The binder, an antibody Fv, covers a mixed surface on a YbjN domain-containing protein from Alphaproteobacteria. The site takes in a set of strands bearing acidic and aromatic side chains, a loop with an exposed tryptophan, and a largely aromatic stretch of helix.

Target sequence: MRALLSDLENNNFNPLDLIEDIVVSNDWPHNRADSNTLYVEVGGEWCDYQLTLAWSNDHKLLQYTWTYNIKVPMKKYNTLYALLNKINLNISSGHFELWVDEGYLMYRNSLISFDYSSITPEKIEYILSSSLADCDKYYPTFQFLLWGDKTPSQAIEASLLETQGEA

Starting design: VH: QVQLVQSGAEVKKPGASVKVSCKGSGYRFLSGYIHWVRQAPGQRLEWIGEIFPLVSVAKYNQKFKGRVTLTVDISASTAYMELSSLRSEDTAVYYCARPGRRKRTIIEIWGQGTLVTVSS VL: DVVMTQSPLSLPVTPGEPASISCRSSQSVLNIFGTNYLNWYLQKPGQSPQLLIYGASYRASGVPDRFSGSGSGTDFTLKISRVEAEDVGVYYCMQSYELPYTFGQGTKVEIK

In silico complex, binder last:
Amino acid sequence: MRALLSDLENNNFNPLDLIEDIVVSNDWPHNRADSNTLYVEVGGEWCDYQLTLAWSNDHKLLQYTWTYNIKVPMKKYNTLYALLNKINLNISSGHFELWVDEGYLMYRNSLISFDYSSITPEKIEYILSSSLADCDKYYPTFQFLLWGDKTPSQAIEASLLETQGEA
Amino acid sequence: QVQLVQSGAEVKKPGASVKVSCKGSGYRFLSGYIHWVRQAPGQRLEWIGEIFPLVSVAKYNQKFKGRVTLTVDISASTAYMELSSLRSEDTAVYYCARPGRRKRTIIEIWGQGTLVTVSS
Amino acid sequence: DVVMTQSPLSLPVTPGEPASISCRSSQSVLNIFGTNYLNWYLQKPGQSPQLLIYGASYRASGVPDRFSGSGSGTDFTLKISRVEAEDVGVYYCMQSYELPYTFGQGTKVEIK
């Protein structure tokens, strides 16, 4: 009875435990850094990502961050900021940003939940697959900007032409 | 069945150039980097560079900068490595390689290798 | 460049016995997320390299469980719990943490 009542209080629920079980069952490389932080390595269409999952019990918030395996040259920072603004205006959820101290390009978003029953394996899979698709969609755009000698607008246009497939 | 099939062995004189081809099949050619690695007789493996086919952007080991050019022909699903100003120490087996399905940045699938012999 | 140093360079083994190969990098290949960019390859005589281990400790598809990898940062170990005749060849560690990617000198494993 006491254990059941403790579970019903919602203060003991940690969605990272659920996510870690999924990750372990699929044999995905991961690192549970502490009770509130899980790192997972996930392969995308173009590159591998570092997925960071952070749980805030106080705010009932699951933050998820996809970090590209891209070190951005410092000389490209200002042109990247312009590209990030253009991309972020066109996505419906989350945002891309530069982690300036480390030079990593990343996507960050959050899931806020008032009801722990809404944090299910199906919901987790949906938000992760949806956000991964956004990361994959813009990987070519970032490559055109950083190493393809394109302006922000040219990089967006170039990636649309290369990724539009008509069979 | 993902495959990388390379062009045949080459014999070259010092100062010449060589262009090795690497044809991919059984996967979407745009979806991964193509790496080039060489191995001189009795020596360790040595990474030459990589190219990302979608944007046709290459990155090189600085040791080879100015002498190596990586290109792709997307319509032919073929990558090329051209090495110029050949020296006898460039005698090696040259491999193309790519990532596997699970880890896009980990070199897993290798071509059969192309022996390039540089002799006077 | 990150220098990769293997030990031993030659490793004669008795079939059925364990084998252990060491690899040291001149700088850490561990990223801030806890990923080690350290891979192990086997090159059998006359063949292309074959991936055995990635991320220091994860077996590639189809690799027997007698192969295991361990270590972090700068010091890594490949173990073969029971060496078989088919395990003969040259073993290479390779870092993919920063460009240029670099390989160790190789460890030649042979049956004595």

All structures and binding effects here are model predictions, and experiments might show something different. Binder residues are marked HC (heavy chain) or LC (light chain), and unmarked residues belong to the target. Numbering runs sequentially along each chain and follows no antibody scheme. Each mutant is made from, and compared with, the baseline, meaning the best design up to that point.

## HC Phe52→Val and HC Leu54→His

Together, HC Phe52→Val and HC Leu54→His are a predicted loss for binding, and neither is kept. Both sit in CDR-H2. HC Phe52 rests against Trp46, Tyr139 and Gln143, whereas the smaller valine only grazes Gln143. The histidine retains the leucine's contacts with Trp46, Pro140 and Glu162 and adds Tyr139. A polar ring may suit this mostly nonpolar spot less well than leucine, but the pair does not show which change is responsible.

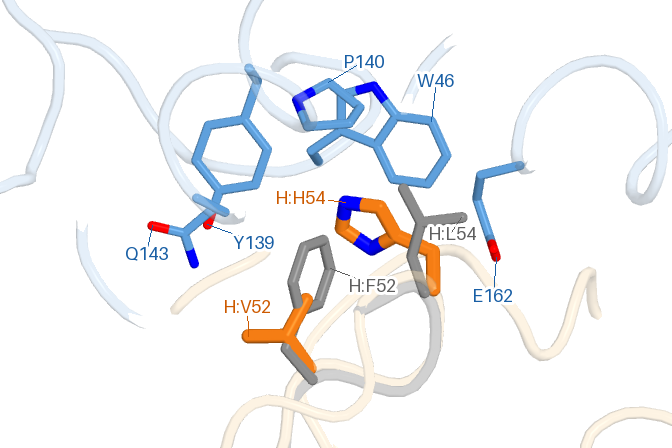
HC Phe52→Val and HC Leu54→His, with old side chains in gray, new ones in orange, and the target's Trp46, Tyr139, Pro140, Gln143 and Glu162 in blue. Only one of the repeated predictions is pictured each time, with dashes for its possible hydrogen bonds; the description keeps to bonds found in a majority of the models.

## HC Val57→Leu and LC Asn31→Leu

Combining HC Val57→Leu with LC Asn31→Leu makes predicted binding much weaker, so the baseline stands. Beforehand, HC Val57 in CDR-H2 lies against Trp147, and LC Asn31 in CDR-L1 brushes Gln50. The mutant cannot be placed reliably on the target, leaving no new contacts to explain the drop or assign it to either change.

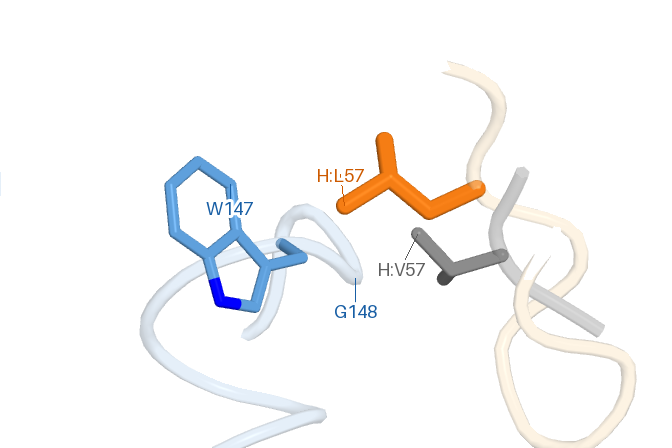
HC Val57→Leu beside the target's Trp147 and Gly148.

## LC Ile32→Val

With LC Ile32→Val, the modelled interface is likely on a par with the baseline's, and the isoleucine stays. This CDR-L1 residue contacts Trp99 and Glu102, while valine, one carbon smaller, reaches only Trp99. The contact with Glu102 therefore appears to contribute little.

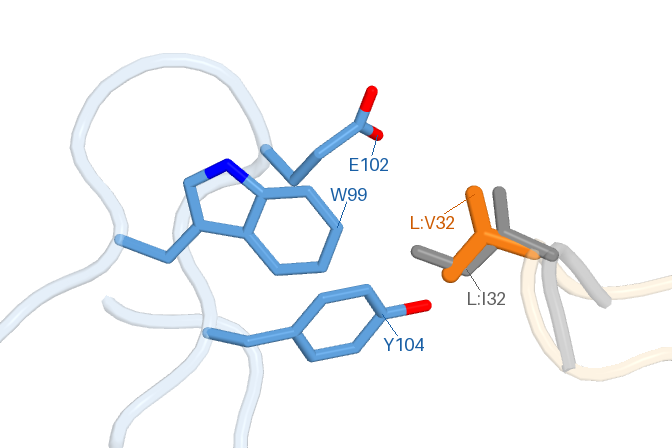
LC Ile32→Val near the target's Trp99, Glu102 and Tyr104.

## LC Phe33→Lys

LC Phe33→Lys seems to hurt predicted binding badly and is dropped. The CDR-L1 phenylalanine nestles among Tyr39, Gln50, Thr67 and Trp99. No dependable bound arrangement emerges for the lysine mutant, so its contacts are unknown. A flexible, charged chain is probably a poor substitute for a flat ring in a patch lined by two aromatic residues.

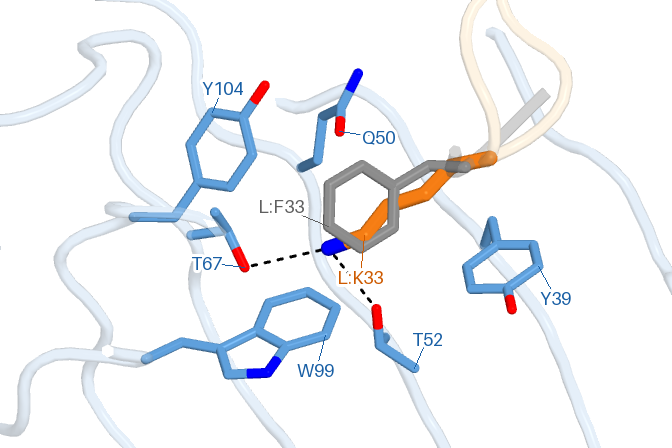
LC Phe33→Lys among the target's Tyr39, Gln50, Thr67 and Trp99.

## HC Lys103→Phe

HC Lys103→Phe is a predicted gain for binding, and this mutant becomes the baseline. The CDR-H3 lysine forms salt bridges with Glu41 and Asp48. Phenylalanine gives those up but lies across both residues, as well as Pro29, Val42 and Gly43. Elsewhere, the backbone of LC Phe33 gains a hydrogen bond to the target's Asn31, and HC Arg104 stops packing against Glu45. Exposed salt bridges often yield little because water competes for the charges, so covering this surface may be worth more than pairing with its acids.

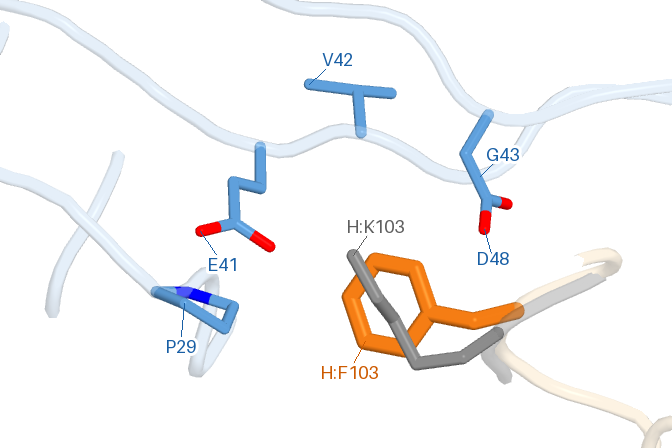
HC Lys103→Phe with the target's Pro29, Glu41, Val42, Gly43 and Asp48.

## HC Phe103→Leu

HC Phe103→Leu makes no real difference to computed binding, so phenylalanine is retained. Leucine still covers Glu41 and Asp48 but not Pro29, Val42 or Gly43, and LC Thr35 loses its hydrogen bond and packing with Glu41. The tie suggests that nonpolar bulk over the two acids matters more than the ring's longer reach.

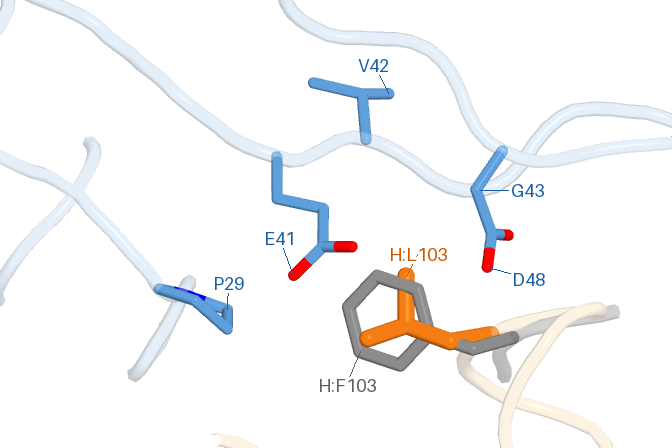
HC Phe103→Leu against the target's Pro29, Glu41, Val42, Gly43 and Asp48.

## HC Phe52→Asp

The predicted interface with HC Phe52→Asp is likely better than the baseline's, and the change is carried forward. The phenylalanine at this stage leans on Tyr139 and Gln143, which the aspartate only skims, so local contacts do not explain the result. Nearby, however, HC Leu30 picks up Glu166, HC Leu54 settles against Tyr139, and HC Ser31 forms a hydrogen bond to the Glu45 backbone. Removing the ring may let CDR-H1 and CDR-H2 seat more closely.

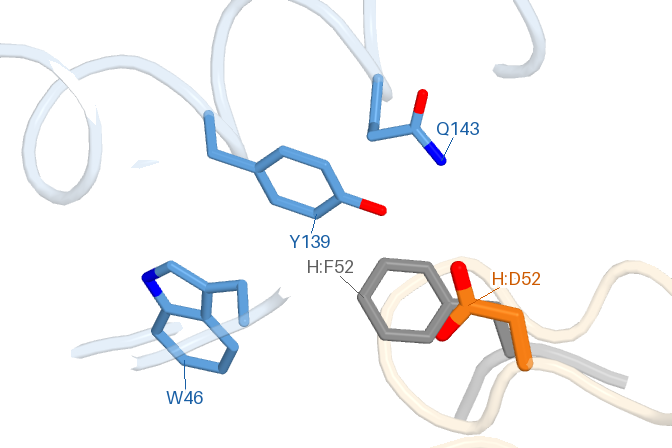
HC Phe52→Asp next to the target's Trp46, Tyr139 and Gln143.

## HC Arg104→Tyr and LC Thr35→Val

HC Arg104→Tyr with LC Thr35→Val appears to hurt modelled binding, and both are set aside. In CDR-H3, the arginine hydrogen-bonds to the backbones of Gly44 and Glu45 and lies along Trp46 and Cys47. Tyrosine loses the Gly44 bond, keeps the other contacts and adds packing with Glu45 and Asp48. In CDR-L1, the threonine hydrogen-bonds to Glu41 and Gln50, but valine has no hydroxyl and hardly meets either. New contacts from HC Leu54 to Gln143 and from HC Arg102 to the Asn26 backbone do not compensate. Either change could account for the loss.

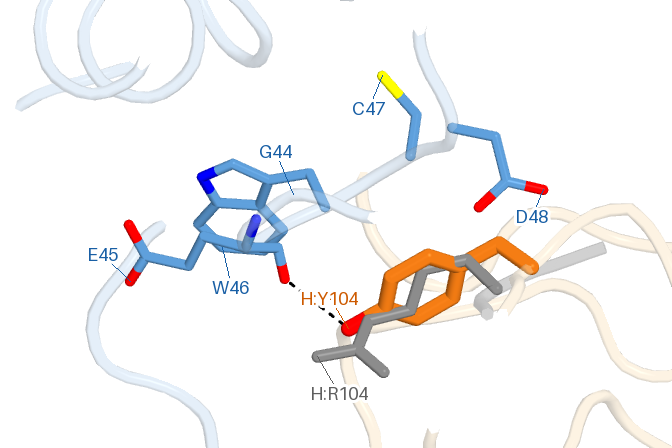
HC Arg104→Tyr along the target's Gly44, Glu45, Trp46, Cys47 and Asp48.

## HC Arg102→Lys

HC Arg102→Lys is predicted to be binding-neutral and is not adopted. In the baseline, this CDR-H3 arginine makes only glancing contact with Asp27, Trp28, Pro29, Gly43 and Asp48. Lysine keeps the charge and brushes all of these except Pro29, so the interface is hardly altered.

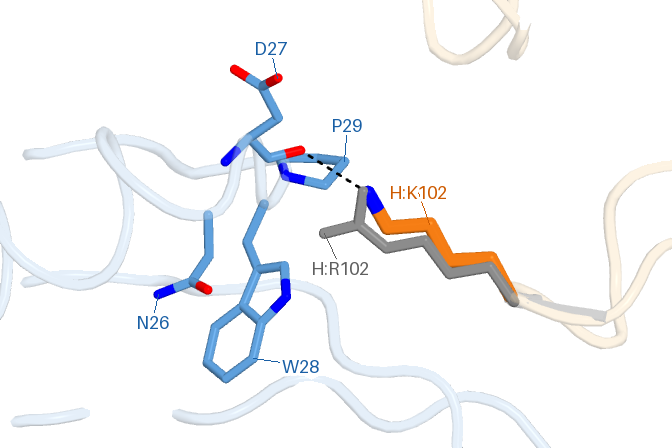
HC Arg102→Lys near the target's Asn26, Asp27, Trp28 and Pro29.

## HC Arg102→Val

HC Arg102→Val leaves expected binding about the same, and the arginine again stays. Valine replaces its light contacts with equally light ones to Gly43, Gly44 and Asp48. HC Leu54 gains packing with Gln143, while HC Arg28 loses packing with Glu45. Despite the acids nearby, the position seems to need neither length nor positive charge.

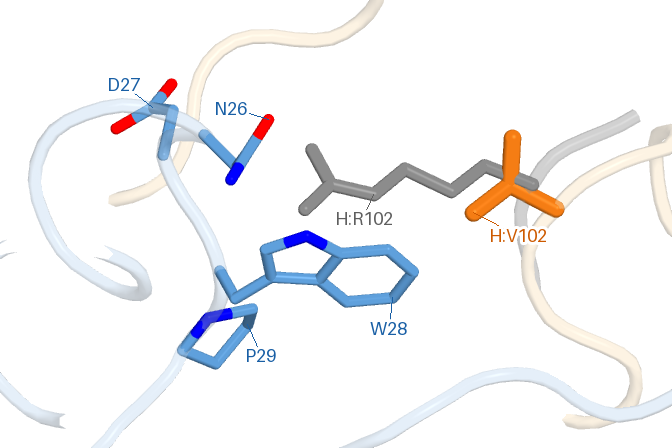
HC Arg102→Val with the target's Asn26, Asp27, Trp28 and Pro29.

## HC Arg28→His

HC Arg28→His gives a computed interface that likely equals the baseline's, so it is not taken up. The CDR-H1 arginine lies against Glu45 and forms a salt bridge with it. Histidine rests on Trp46 instead, and HC Leu30 loses its contact with Glu166. Either the salt bridge is worth little, or the new ring contact offsets its loss.

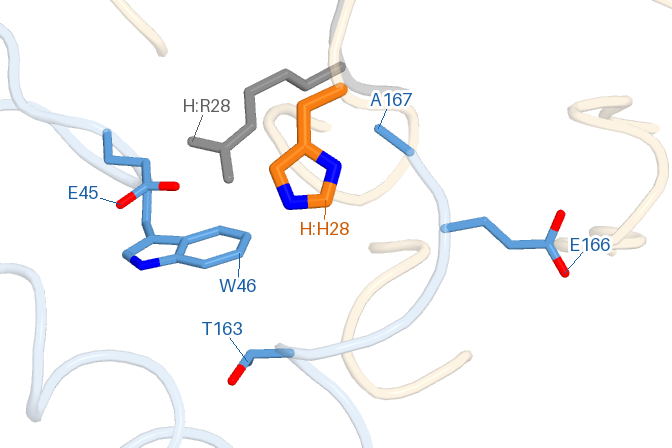
HC Arg28→His near the target's Glu45, Trp46, Thr163 and Glu166.

## LC Phe33→Arg

LC Phe33→Arg looks harmful to predicted binding, and phenylalanine remains. Arginine keeps the packing with Tyr39 and Gln50 and adds a hydrogen bond to Gln50, but no longer covers Thr67 or Trp99. LC Ile32 also comes off Trp99, and LC Thr35 loses its bond to Gln50. Extra contacts from HC Leu54, HC Val55 and HC Arg102 fail to make up the difference. Taken with the lysine mutant, this suggests that the patch prefers a nonpolar ring to a positive charge.

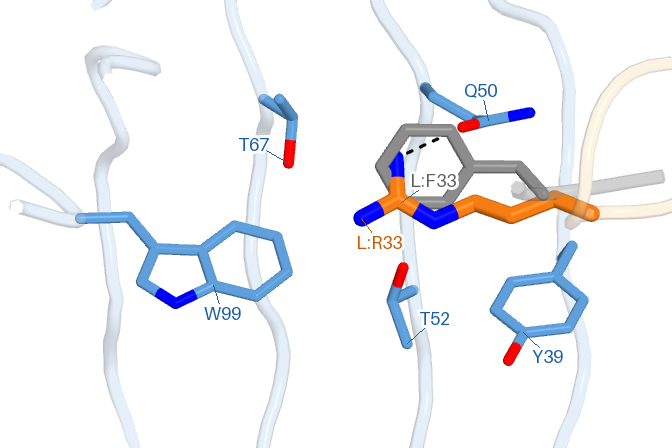
LC Phe33→Arg among the target's Tyr39, Gln50, Thr52, Thr67 and Trp99.

## HC Leu54→His and HC Thr105→Tyr

HC Leu54→His plus HC Thr105→Tyr is a loss for modelled binding, leaving the baseline as it is. Histidine holds on to Trp46 and Pro140 but lacks the leucine's contact with Tyr139. In CDR-H3, tyrosine keeps the threonine's backbone bond to Asp48, but trades its side-chain bond and packing there for a hydrogen bond to Glu41. Contacts also disappear between HC Leu30 and Glu166, HC Ser31 and Glu45, and LC Tyr58 and His30. Both mutants containing HC His54 fare worse, which casts suspicion on it, although neither isolates it.

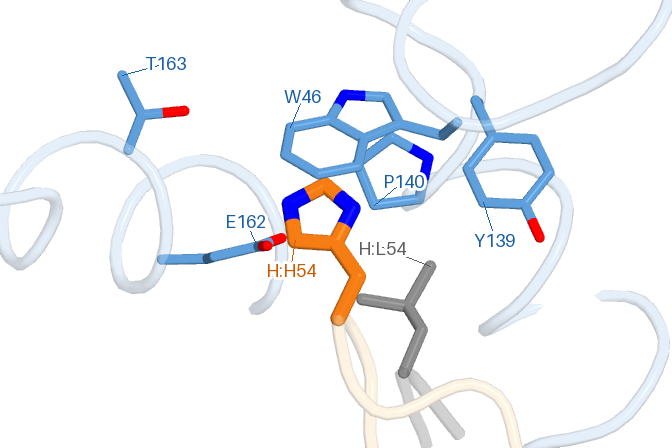
HC Leu54→His beside the target's Trp46, Tyr139, Pro140 and Glu162.

## HC Ser31→Thr and LC Thr35→Phe

HC Ser31→Thr and LC Thr35→Phe together make predicted binding stronger, and both enter the baseline. In CDR-H1, the serine's hydrogen bond to the Glu45 backbone gives way to threonine packing against Trp46. In CDR-L1, phenylalanine forgoes the hydrogen bonds to Glu41 and Gln50 and spreads over Pro29, His30, Tyr39, Val40, Glu41 and Gln50. LC Tyr37 now supplies a hydrogen bond to Glu41, while HC Arg28 loses packing with Glu45. Both changes exchange polar bonds for surface coverage, a plausible source of the gain, but their shares cannot be separated.

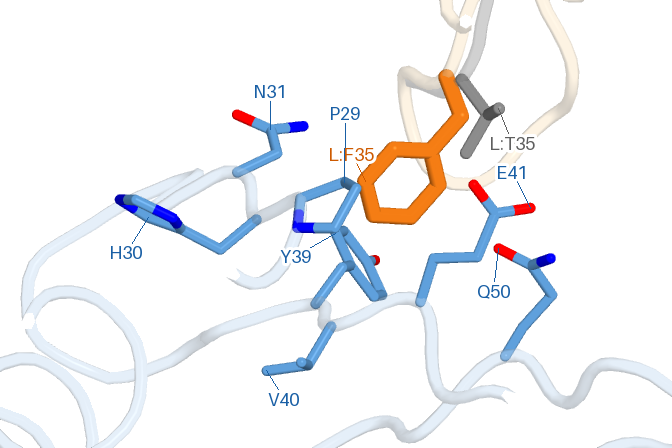
LC Thr35→Phe with the target's Pro29, His30, Tyr39, Val40, Glu41 and Gln50.

## The best design and what the target favors

The best design overall: VH: QVQLVQSGAEVKKPGASVKVSCKGSGYRFLTGYIHWVRQAPGQRLEWIGEIDPLVSVAKYNQKFKGRVTLTVDISASTAYMELSSLRSEDTAVYYCARPGRRFRTIIEIWGQGTLVTVSS VL: DVVMTQSPLSLPVTPGEPASISCRSSQSVLNIFGFNYLNWYLQKPGQSPQLLIYGASYRASGVPDRFSGSGSGTDFTLKISRVEAEDVGVYYCMQSYELPYTFGQGTKVEIK

It carries HC Ser31→Thr, HC Phe52→Asp, HC Lys103→Phe and LC Thr35→Phe. It is predicted to bind far better than the starting design, and its interface is modelled with confidence.

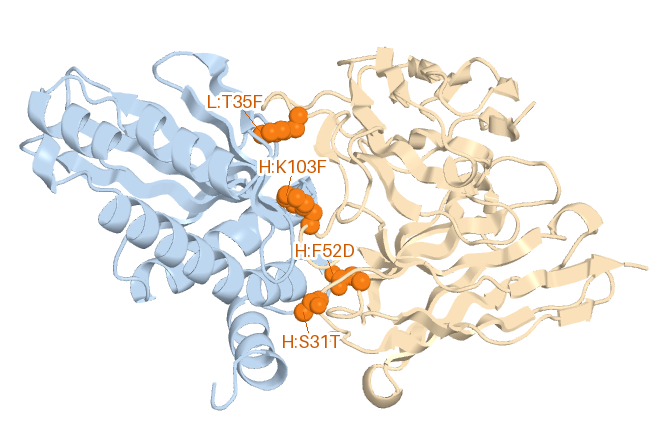
The whole final complex, with the target in pale blue, the binder in pale orange, and side chains that differ from the start as orange spheres.

The predictions favor nonpolar coverage of the target's strands, even where those strands carry acids. That means phenylalanine or leucine at HC 103 over Glu41 and Asp48, and phenylalanine at LC 33 against Tyr39, Thr67 and Trp99. LC Phe35 extends the coverage, though it is favored only as tested, alongside HC Thr31.

Hydrogen bonds anchor the neighboring stretch, with HC Arg104 holding the Gly44 and Glu45 backbone and HC Thr105 holding Asp48. At the helix, the predictions prefer aspartate to phenylalanine at HC 52. It bonds to Gln143 in the final complex, while HC Leu54 and HC Val55 supply nonpolar packing. HC 28, HC 102 and LC 32 tolerate the substitutions tried.

The clearest thing to avoid is a positive charge at LC 33, and lysine is also the least favored of the residues tried at HC 103. HC Val52, HC His54, HC Leu57, HC Tyr104, HC Tyr105, LC Leu31 and LC Val35 appear only in pairs with weaker predicted binding, so each calls for caution without being individually ruled out.